The binder covers a mixed surface on a DUF3181 family protein from Cyanophyceae, made of short strands, part of a helix and neighbouring loops. The binding effects described here come from computed structures, and neither the structures nor the outcomes have been measured.

Target sequence, possibly one domain of the protein: MSYSAPIEAIESLAANIGEAVYMDVAKWHLYLNDAKLHTLVAQRLYPIVEDDRISTSEINRVLQDIPIPLGAGRQQVPLLALIPETCINSLIRVLEDFQESF

Starting design, an 82-residue minibinder: SLEEDLEEIEKAKSEEELKRKAKEILEKKFKELGEDMEVEFGENDFDIFVKFGDIEAVEKIPDNDFRLIKRRIKARIEELSQ

The predicted pose of the binder on its target:
Amino acid sequence: MSYSAPIEAIESLAANIGEAVYMDVAKWHLYLNDAKLHTLVAQRLYPIVEDDRISTSEINRVLQDIPIPLGAGRQQVPLLALIPETCINSLIRVLEDFQESF
Amino acid sequence: SLEEDLEEIEKAKSEEELKRKAKEILEKKFKELGEDMEVEFGENDFDIFVKFGDIEAVEKIPDNDFRLIKRRIKARIEELSQ
Repeated sequence: MSYSAPIEAIESLAANIGEAVYMDVAKWHLYLNDAKLHTLVAQRLYPIVEDDRISTSEINRVLQDIPIPLGAGRQQVPLLALIPETCINSLIRVLEDFQESF
Repeated sequence: SLEEDLEEIEKAKSEEELKRKAKEILEKKFKELGEDMEVEFGENDFDIFVKFGDIEAVEKIPDNDFRLIKRRIKARIEELSQ
């Protein structure tokens, strides 16, 4: 339903992002759903899908602005810095597939 | 060494001993990679909780077979040692 689409759409997008994208922290692959970051990332990326601005450049900009606390909270590293490029390619495909459901 | 770490996992005789040894080895490996990450296991399972800052990530280990669990943990240690 269109009036409920943002909530259900965000949850669907978040699930797909969370399974496709992981952070590489000390060689440990931490998928975004396991780290409970998938909903935030979906919320931040939704406007680029809605505005038809899906691109590596726009995705990188969004992920650059999400801080991840490392070193017991003493450092902040942009999420982009932790995500392998292959996951960025997967994320593009997830967003494009999601956009087709509009 | 990697061989010594894998032998320690194989020698574990109980779930408690396996969890304790695996925690120590995994945390040591993370520290060697420059991260001070905490590892905890689930109380009634072998799910691996990795914690850093405010973030907690979990790897589900659905196996109930002690030997398969050891094999999965050893594979993780090998990955961190590459």

On the target, this surface comprises V25, W28 and L30 in strands, helical D34, A35 and L37, and loop residues A26, K27 and I68 to G73. Every edit is made in the binder and compared with the running best. At first that is the starting design, which the modelling cannot place reliably on the target.

## Variant 1: position 37

What does M37R do in a binder loop?

Prediction: The variant ranks lower and is dropped. A flexible nonpolar side chain becomes positively charged, but neither design has a dependable placement, so contacts cannot explain the decline.

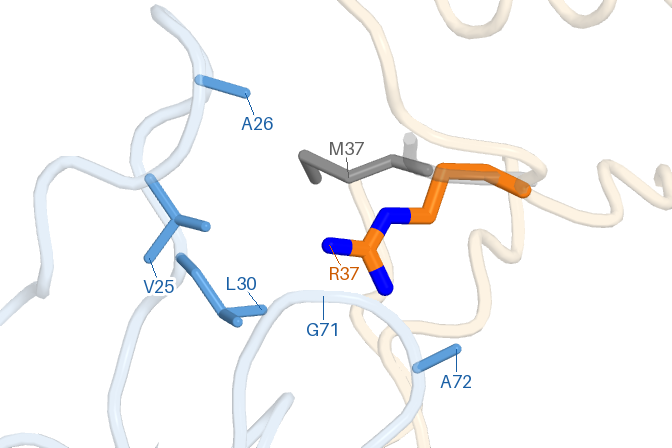
M37R near target V25, A26 and L30, with the old side chain gray, the new one orange and target residues blue. Each close-up shows one of several predicted models, with close polar atoms joined by dashes; a bond that most other predictions lack is treated as absent in the text.

## Variant 2: position 82

Does Q82D, at the binder's last residue, make a difference?

Prediction: The edit is tolerated, with about the same ranking, and is not kept. The shorter, acidic side chain leaves the binding arrangement unresolved.

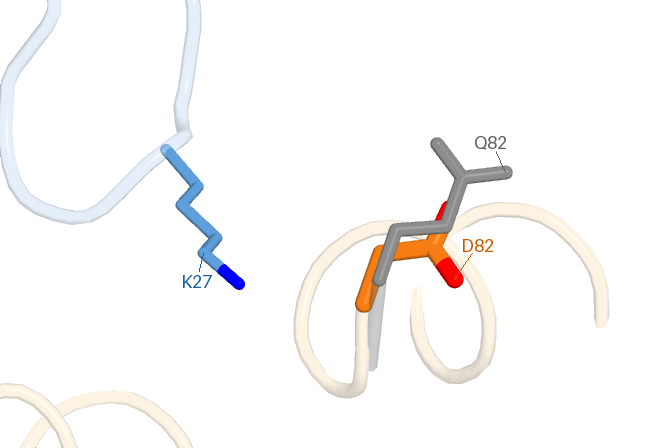
Q82D with target K27.

## Variant 3: positions 26 and 55

How do L26I in helix 2 and I55E in strand 3 fare together?

Prediction: Their effect is negative, and both are discarded. One edit moves a branch point and the other replaces hydrocarbon with charge. With no reliable complex before or after, neither can be singled out.

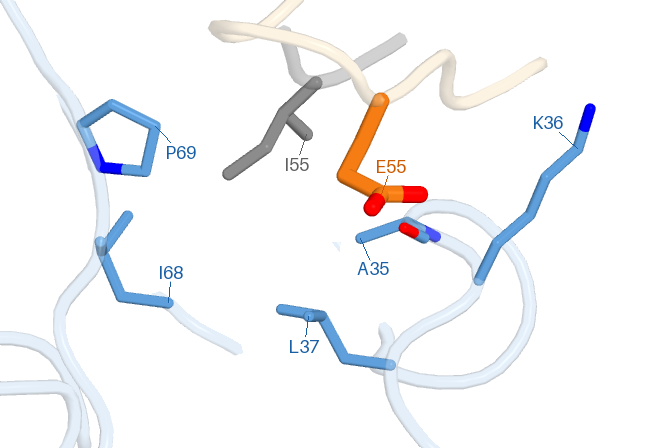
I55E with target A35, K36, L37, I68 and P69.

## Variant 4: position 80

What follows from L80K in helix 3?

Prediction: It ranks lower, so the starting design remains the running best. Lysine puts a charge where leucine offers a nonpolar tip, but placement is still too uncertain to identify an interaction behind the result.

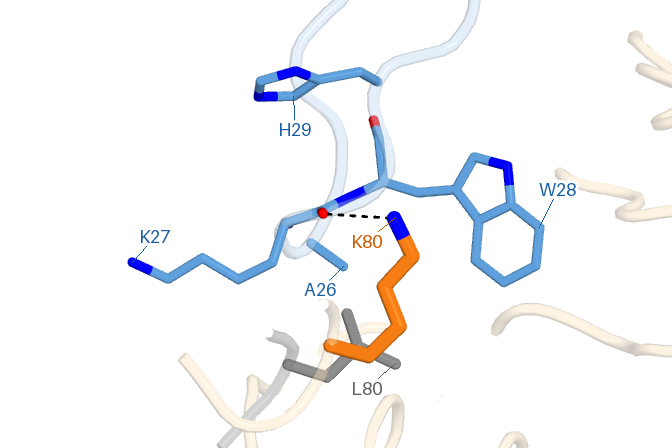
L80K with target A26, K27, W28 and H29.

## Variant 5: positions 50 and 56

What happens with V50L in strand 2 and E56T in strand 3?

Prediction: The pair is advantageous and becomes the running best. The binder now settles into a defined position, with its L50 against target W28 and L30 and its T56 grazing target D34, A35 and K36.

Leucine's extra reach may fill a nonpolar gap. Threonine suits strands and removes a negative charge near target D34. Either edit could account for the gain.

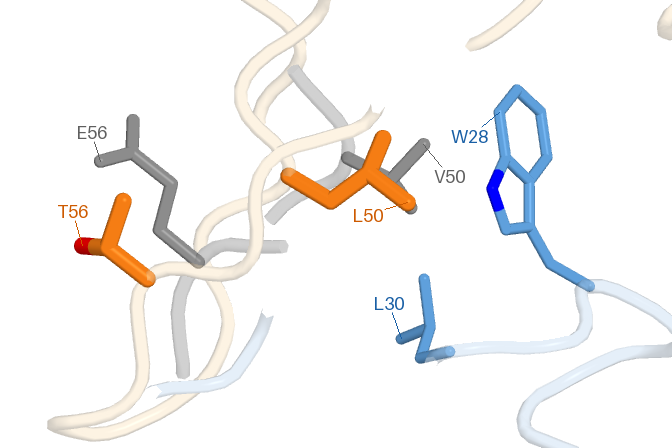
V50L and E56T with target W28 and L30.

## Variant 6: position 40

What does E40Y do in strand 1?

Prediction: The variant ranks far higher and is carried forward. Neither glutamate nor tyrosine keeps a lasting contact with the target, yet the interface shifts. Binder F52 meets target P69, binder I55 meets target L37, and binder K60 forms a salt bridge with target D34. Meanwhile, binder F30 and L33 leave target A26, and binder D36 leaves target A72.

The benefit appears indirect. Tyrosine may stabilize the binder's sheet, though the contacts do not establish that.

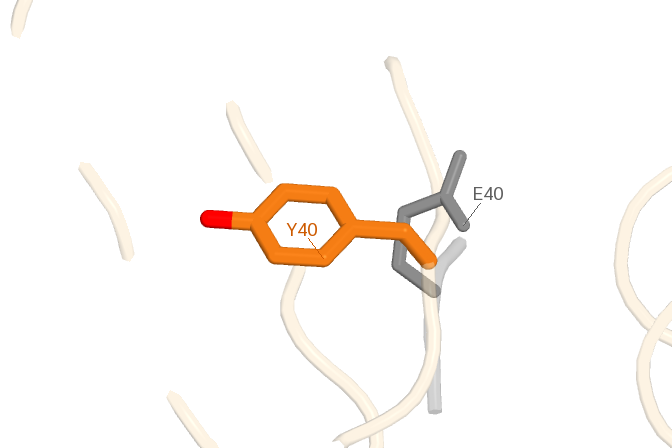
E40Y, with no target residue close enough to be drawn.

## Variant 7: positions 58 and 80

How does the design respond to V58Y in strand 3 with L80W in helix 3?

Prediction: The effect is strongly negative, and neither edit stays. In the running best, V58 rests against target D34 and shares a backbone hydrogen bond with it, while L80 touches target W28. With the aromatic replacements, the binder loses its defined position. Crowding at either site is plausible.

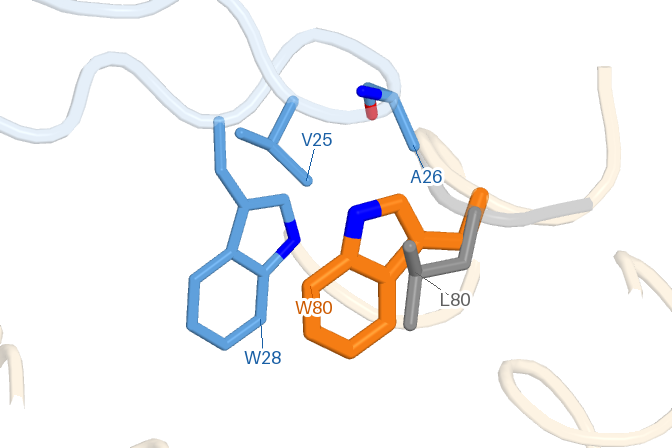
L80W with target V25, A26 and W28, the variant laid onto the earlier design's pose.

## Variant 8: positions 14 and 57

What comes of S14D in a loop and A57F in strand 3?

Prediction: This variant ranks far lower and is set aside. Binder S14 has no persistent target partner, whereas A57 nestles against target L30 and A35. The variant cannot be placed reliably. A phenyl ring may not fit where a methyl group sits, although the edits are not tested separately.

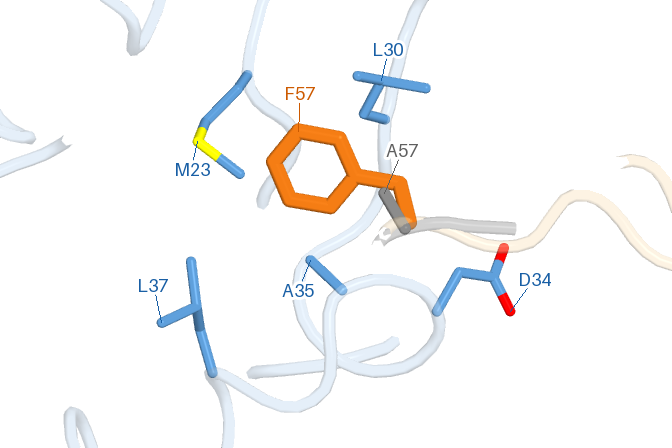
A57F with target M23, L30, D34, A35 and L37.

## Variant 9: position 45

Does D45N, in a binder loop, matter?

Prediction: It is damaging and is not retained. The edit removes a charge with little change in shape, and neither residue consistently touches the target.

Elsewhere, binder F52 trades target P69 for V25, binder I55 leaves target L37, and the salt bridge to target D34 disappears. Binder F30 and D36 return to target A26 and A72. This largely reverses the shift seen with E40Y, for reasons the contacts do not reveal.

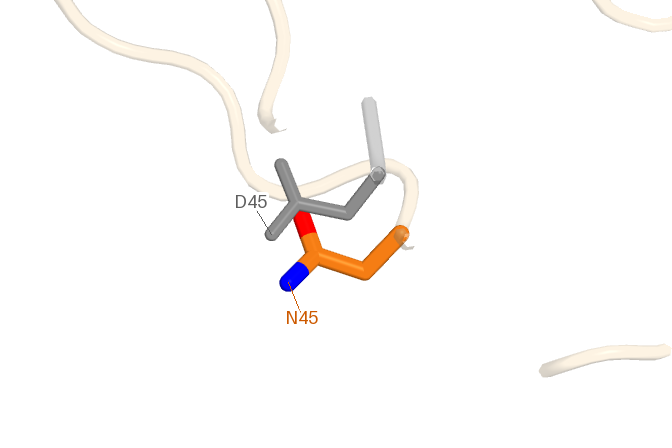
D45N, with no target residue near enough to be shown.

## Variant 10: position 52

What is the effect of F52W in strand 2?

Prediction: The variant ranks lower, so phenylalanine stays. Binder F52 lies against target P69 and L70. Tryptophan keeps P69, hydrogen-bonds to its backbone and reaches target M23, V25 and L30, but loses L70.

Binder I55 also leaves target L37, while contacts with target A26 and A72 return. The larger ring may reposition the binder at a cost that its new interactions do not repay.

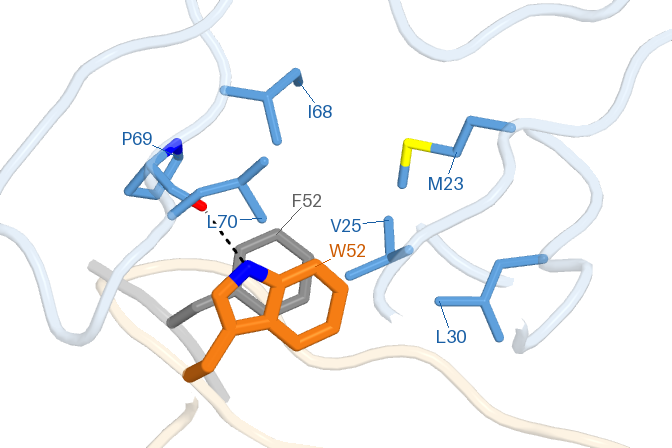
F52W with target M23, V25, L30, I68, P69 and L70.

## Variant 11: positions 50 and 60

How do L50T in strand 2 and K60R in a loop compare with the running best?

Prediction: Together they are highly damaging, and both are dropped. Binder L50's contacts with target W28 and L30, and binder K60's salt bridge to target D34, give way to an unresolved complex. Arginine keeps the charge, while threonine is shorter and more polar than leucine. Lost nonpolar packing is therefore a reasonable suspect, but it is not isolated.

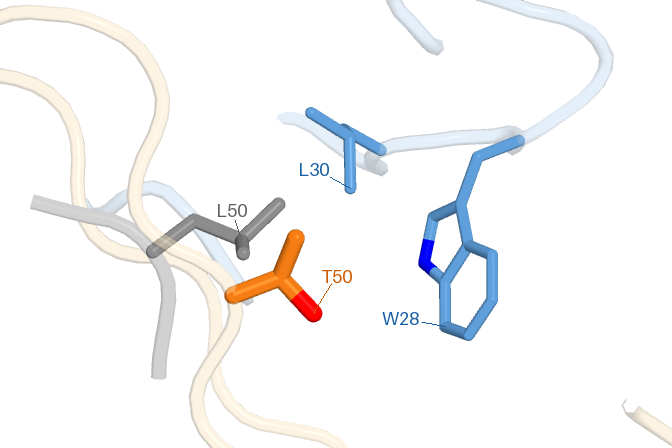
L50T with target W28 and L30.

## Variant 12: positions 30 and 80

What do F30A in helix 2 and L80I in helix 3 do together?

Prediction: The ranking is essentially unchanged, and the running best stands. Both original residues touch target W28. Afterwards, binder A30 only brushes target A26, and binder I80 leans on target K27.

Binder L33 gains target A26 and K27, binder E35 gains target A26, and binder F52 loses target P69. The new contacts may offset those given up.

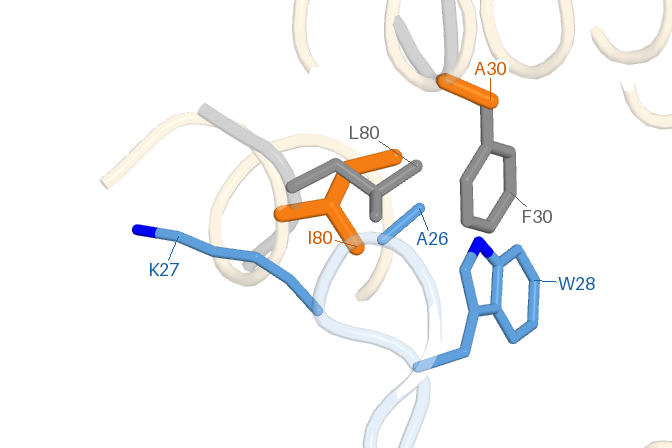
L80I and F30A with target A26, K27 and W28, the old binder laid onto the new pose.

## Variant 13: position 80

What about L80F on its own?

Prediction: It ranks far lower and is discarded. Leucine sits against target W28, but with phenylalanine no dependable complex emerges. Since the tryptophan variant also fares badly and the isoleucine variant is tolerated, this position seems to favor a moderately sized aliphatic side chain, though both of those variants carry another edit.

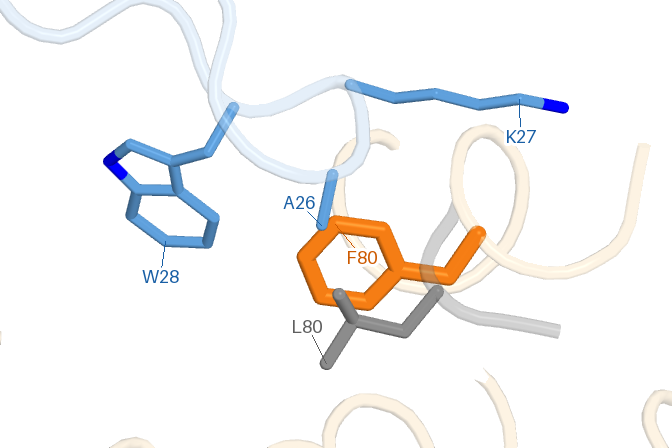
L80F with target A26, K27 and W28.

## Variant 14: position 35

What happens when E35K reverses a charge in a binder loop?

Prediction: The effect is sharply negative, so glutamate remains. Binder E35 touches target L70 and hydrogen-bonds to the backbone of target G71 and A72. With lysine, the placement becomes uncertain. A carboxylate can accept hydrogen bonds from backbone NH groups and lysine's ammonium cannot, which may explain the loss.

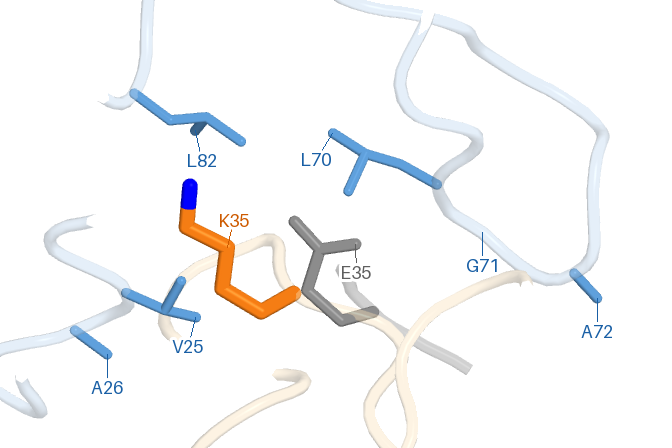
E35K with target V25, A26, L70, G71 and A72.

## Variant 15: position 58

How does V58A fare in strand 3?

Prediction: The variant ranks much lower and is not kept. Alanine preserves the backbone hydrogen bond to target D34 but loses valine's packing against it. Binder F52 also leaves target P69. New contacts from binder F30, I55 and E59, to target A26, A35 and W28 respectively, do not compensate.

Valine's branched side chain probably supports both the strand and the fit. The unfavorable variant containing V58Y suggests that size alone is not enough.

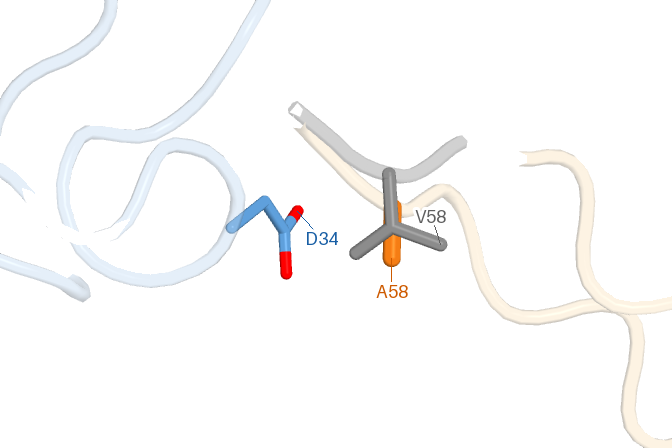
V58A with target D34.

## Variant 16: position 59

What does E59V do in strand 3?

Prediction: It is advantageous and becomes the running best. Both glutamate and valine touch target W28, but after the edit helix 3 engages that residue further. Binder R76 makes a hydrogen bond to it involving backbone atoms, and binder E79 both hydrogen-bonds to it and lies against it.

Valine favors strands and offers a compact nonpolar surface, which may help the tryptophan settle between strand and helix.

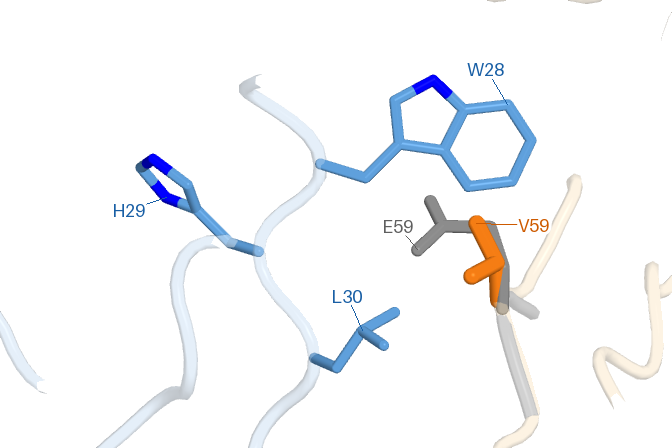
E59V with target W28, H29 and L30.

## Variant 17: position 52

How does the design respond to F52H in strand 2?

Prediction: The edit is severely damaging and is dropped. In the running best, F52 fits among target L30, I68, P69 and L70. With the smaller, more polar histidine, the binder has no reliable position. Taken with F52W, this suggests that the patch suits phenylalanine's size and wholly nonpolar ring.

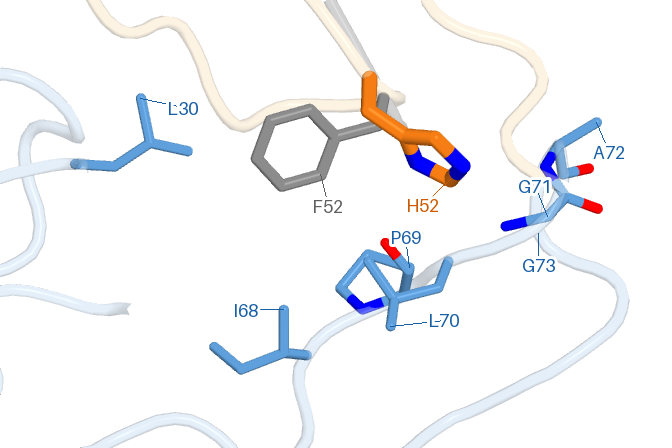
F52H with target L30, I68, P69 and L70.

## What the target wants

The best design overall is variant 16, carrying E40Y, V50L, E56T and E59V. It ranks far higher than the start and has a confidently predicted interface.

Final sequence: SLEEDLEEIEKAKSEEELKRKAKEILEKKFKELGEDMEVYFGENDFDIFLKFGDITAVVKIPDNDFRLIKRRIKARIEELSQ

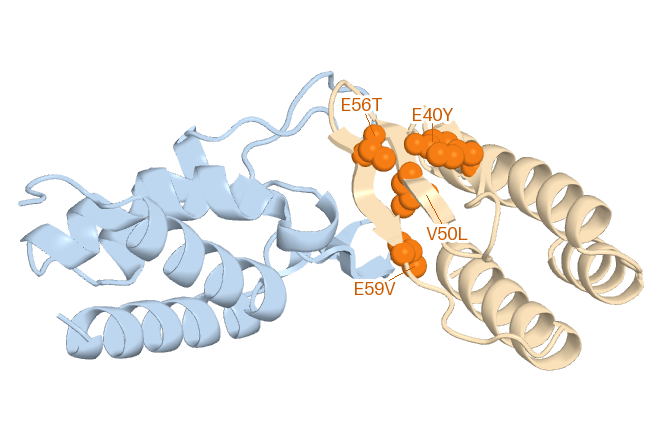
The whole final complex, with the target pale blue, the binder pale orange and side chains that differ from the start as orange spheres.

The predictions favor a largely nonpolar cradle for target W28, formed by binder L26, F30, I48, L50, V59 and L80, with R76 and E79 adding hydrogen bonds. Beside it, binder F52 covers target L30 and I68 to L70, binder I55 reaches target L37, and the small binder A57 fits against target L30 and A35.

Around these patches, they favor an acidic binder E35 facing the target backbone at G71, a branched binder V58 against target D34, and binder K60 pairing with that aspartate. Binder Y40 and D45 are preferred despite making no lasting target contact.

The predictions argue against phenylalanine or lysine at binder position 80, tryptophan or histidine at 52, lysine at 35 and alanine at 58. Bulky rings at 57 and 58 and threonine at 50 also look unfavorable, although that evidence comes only from paired edits.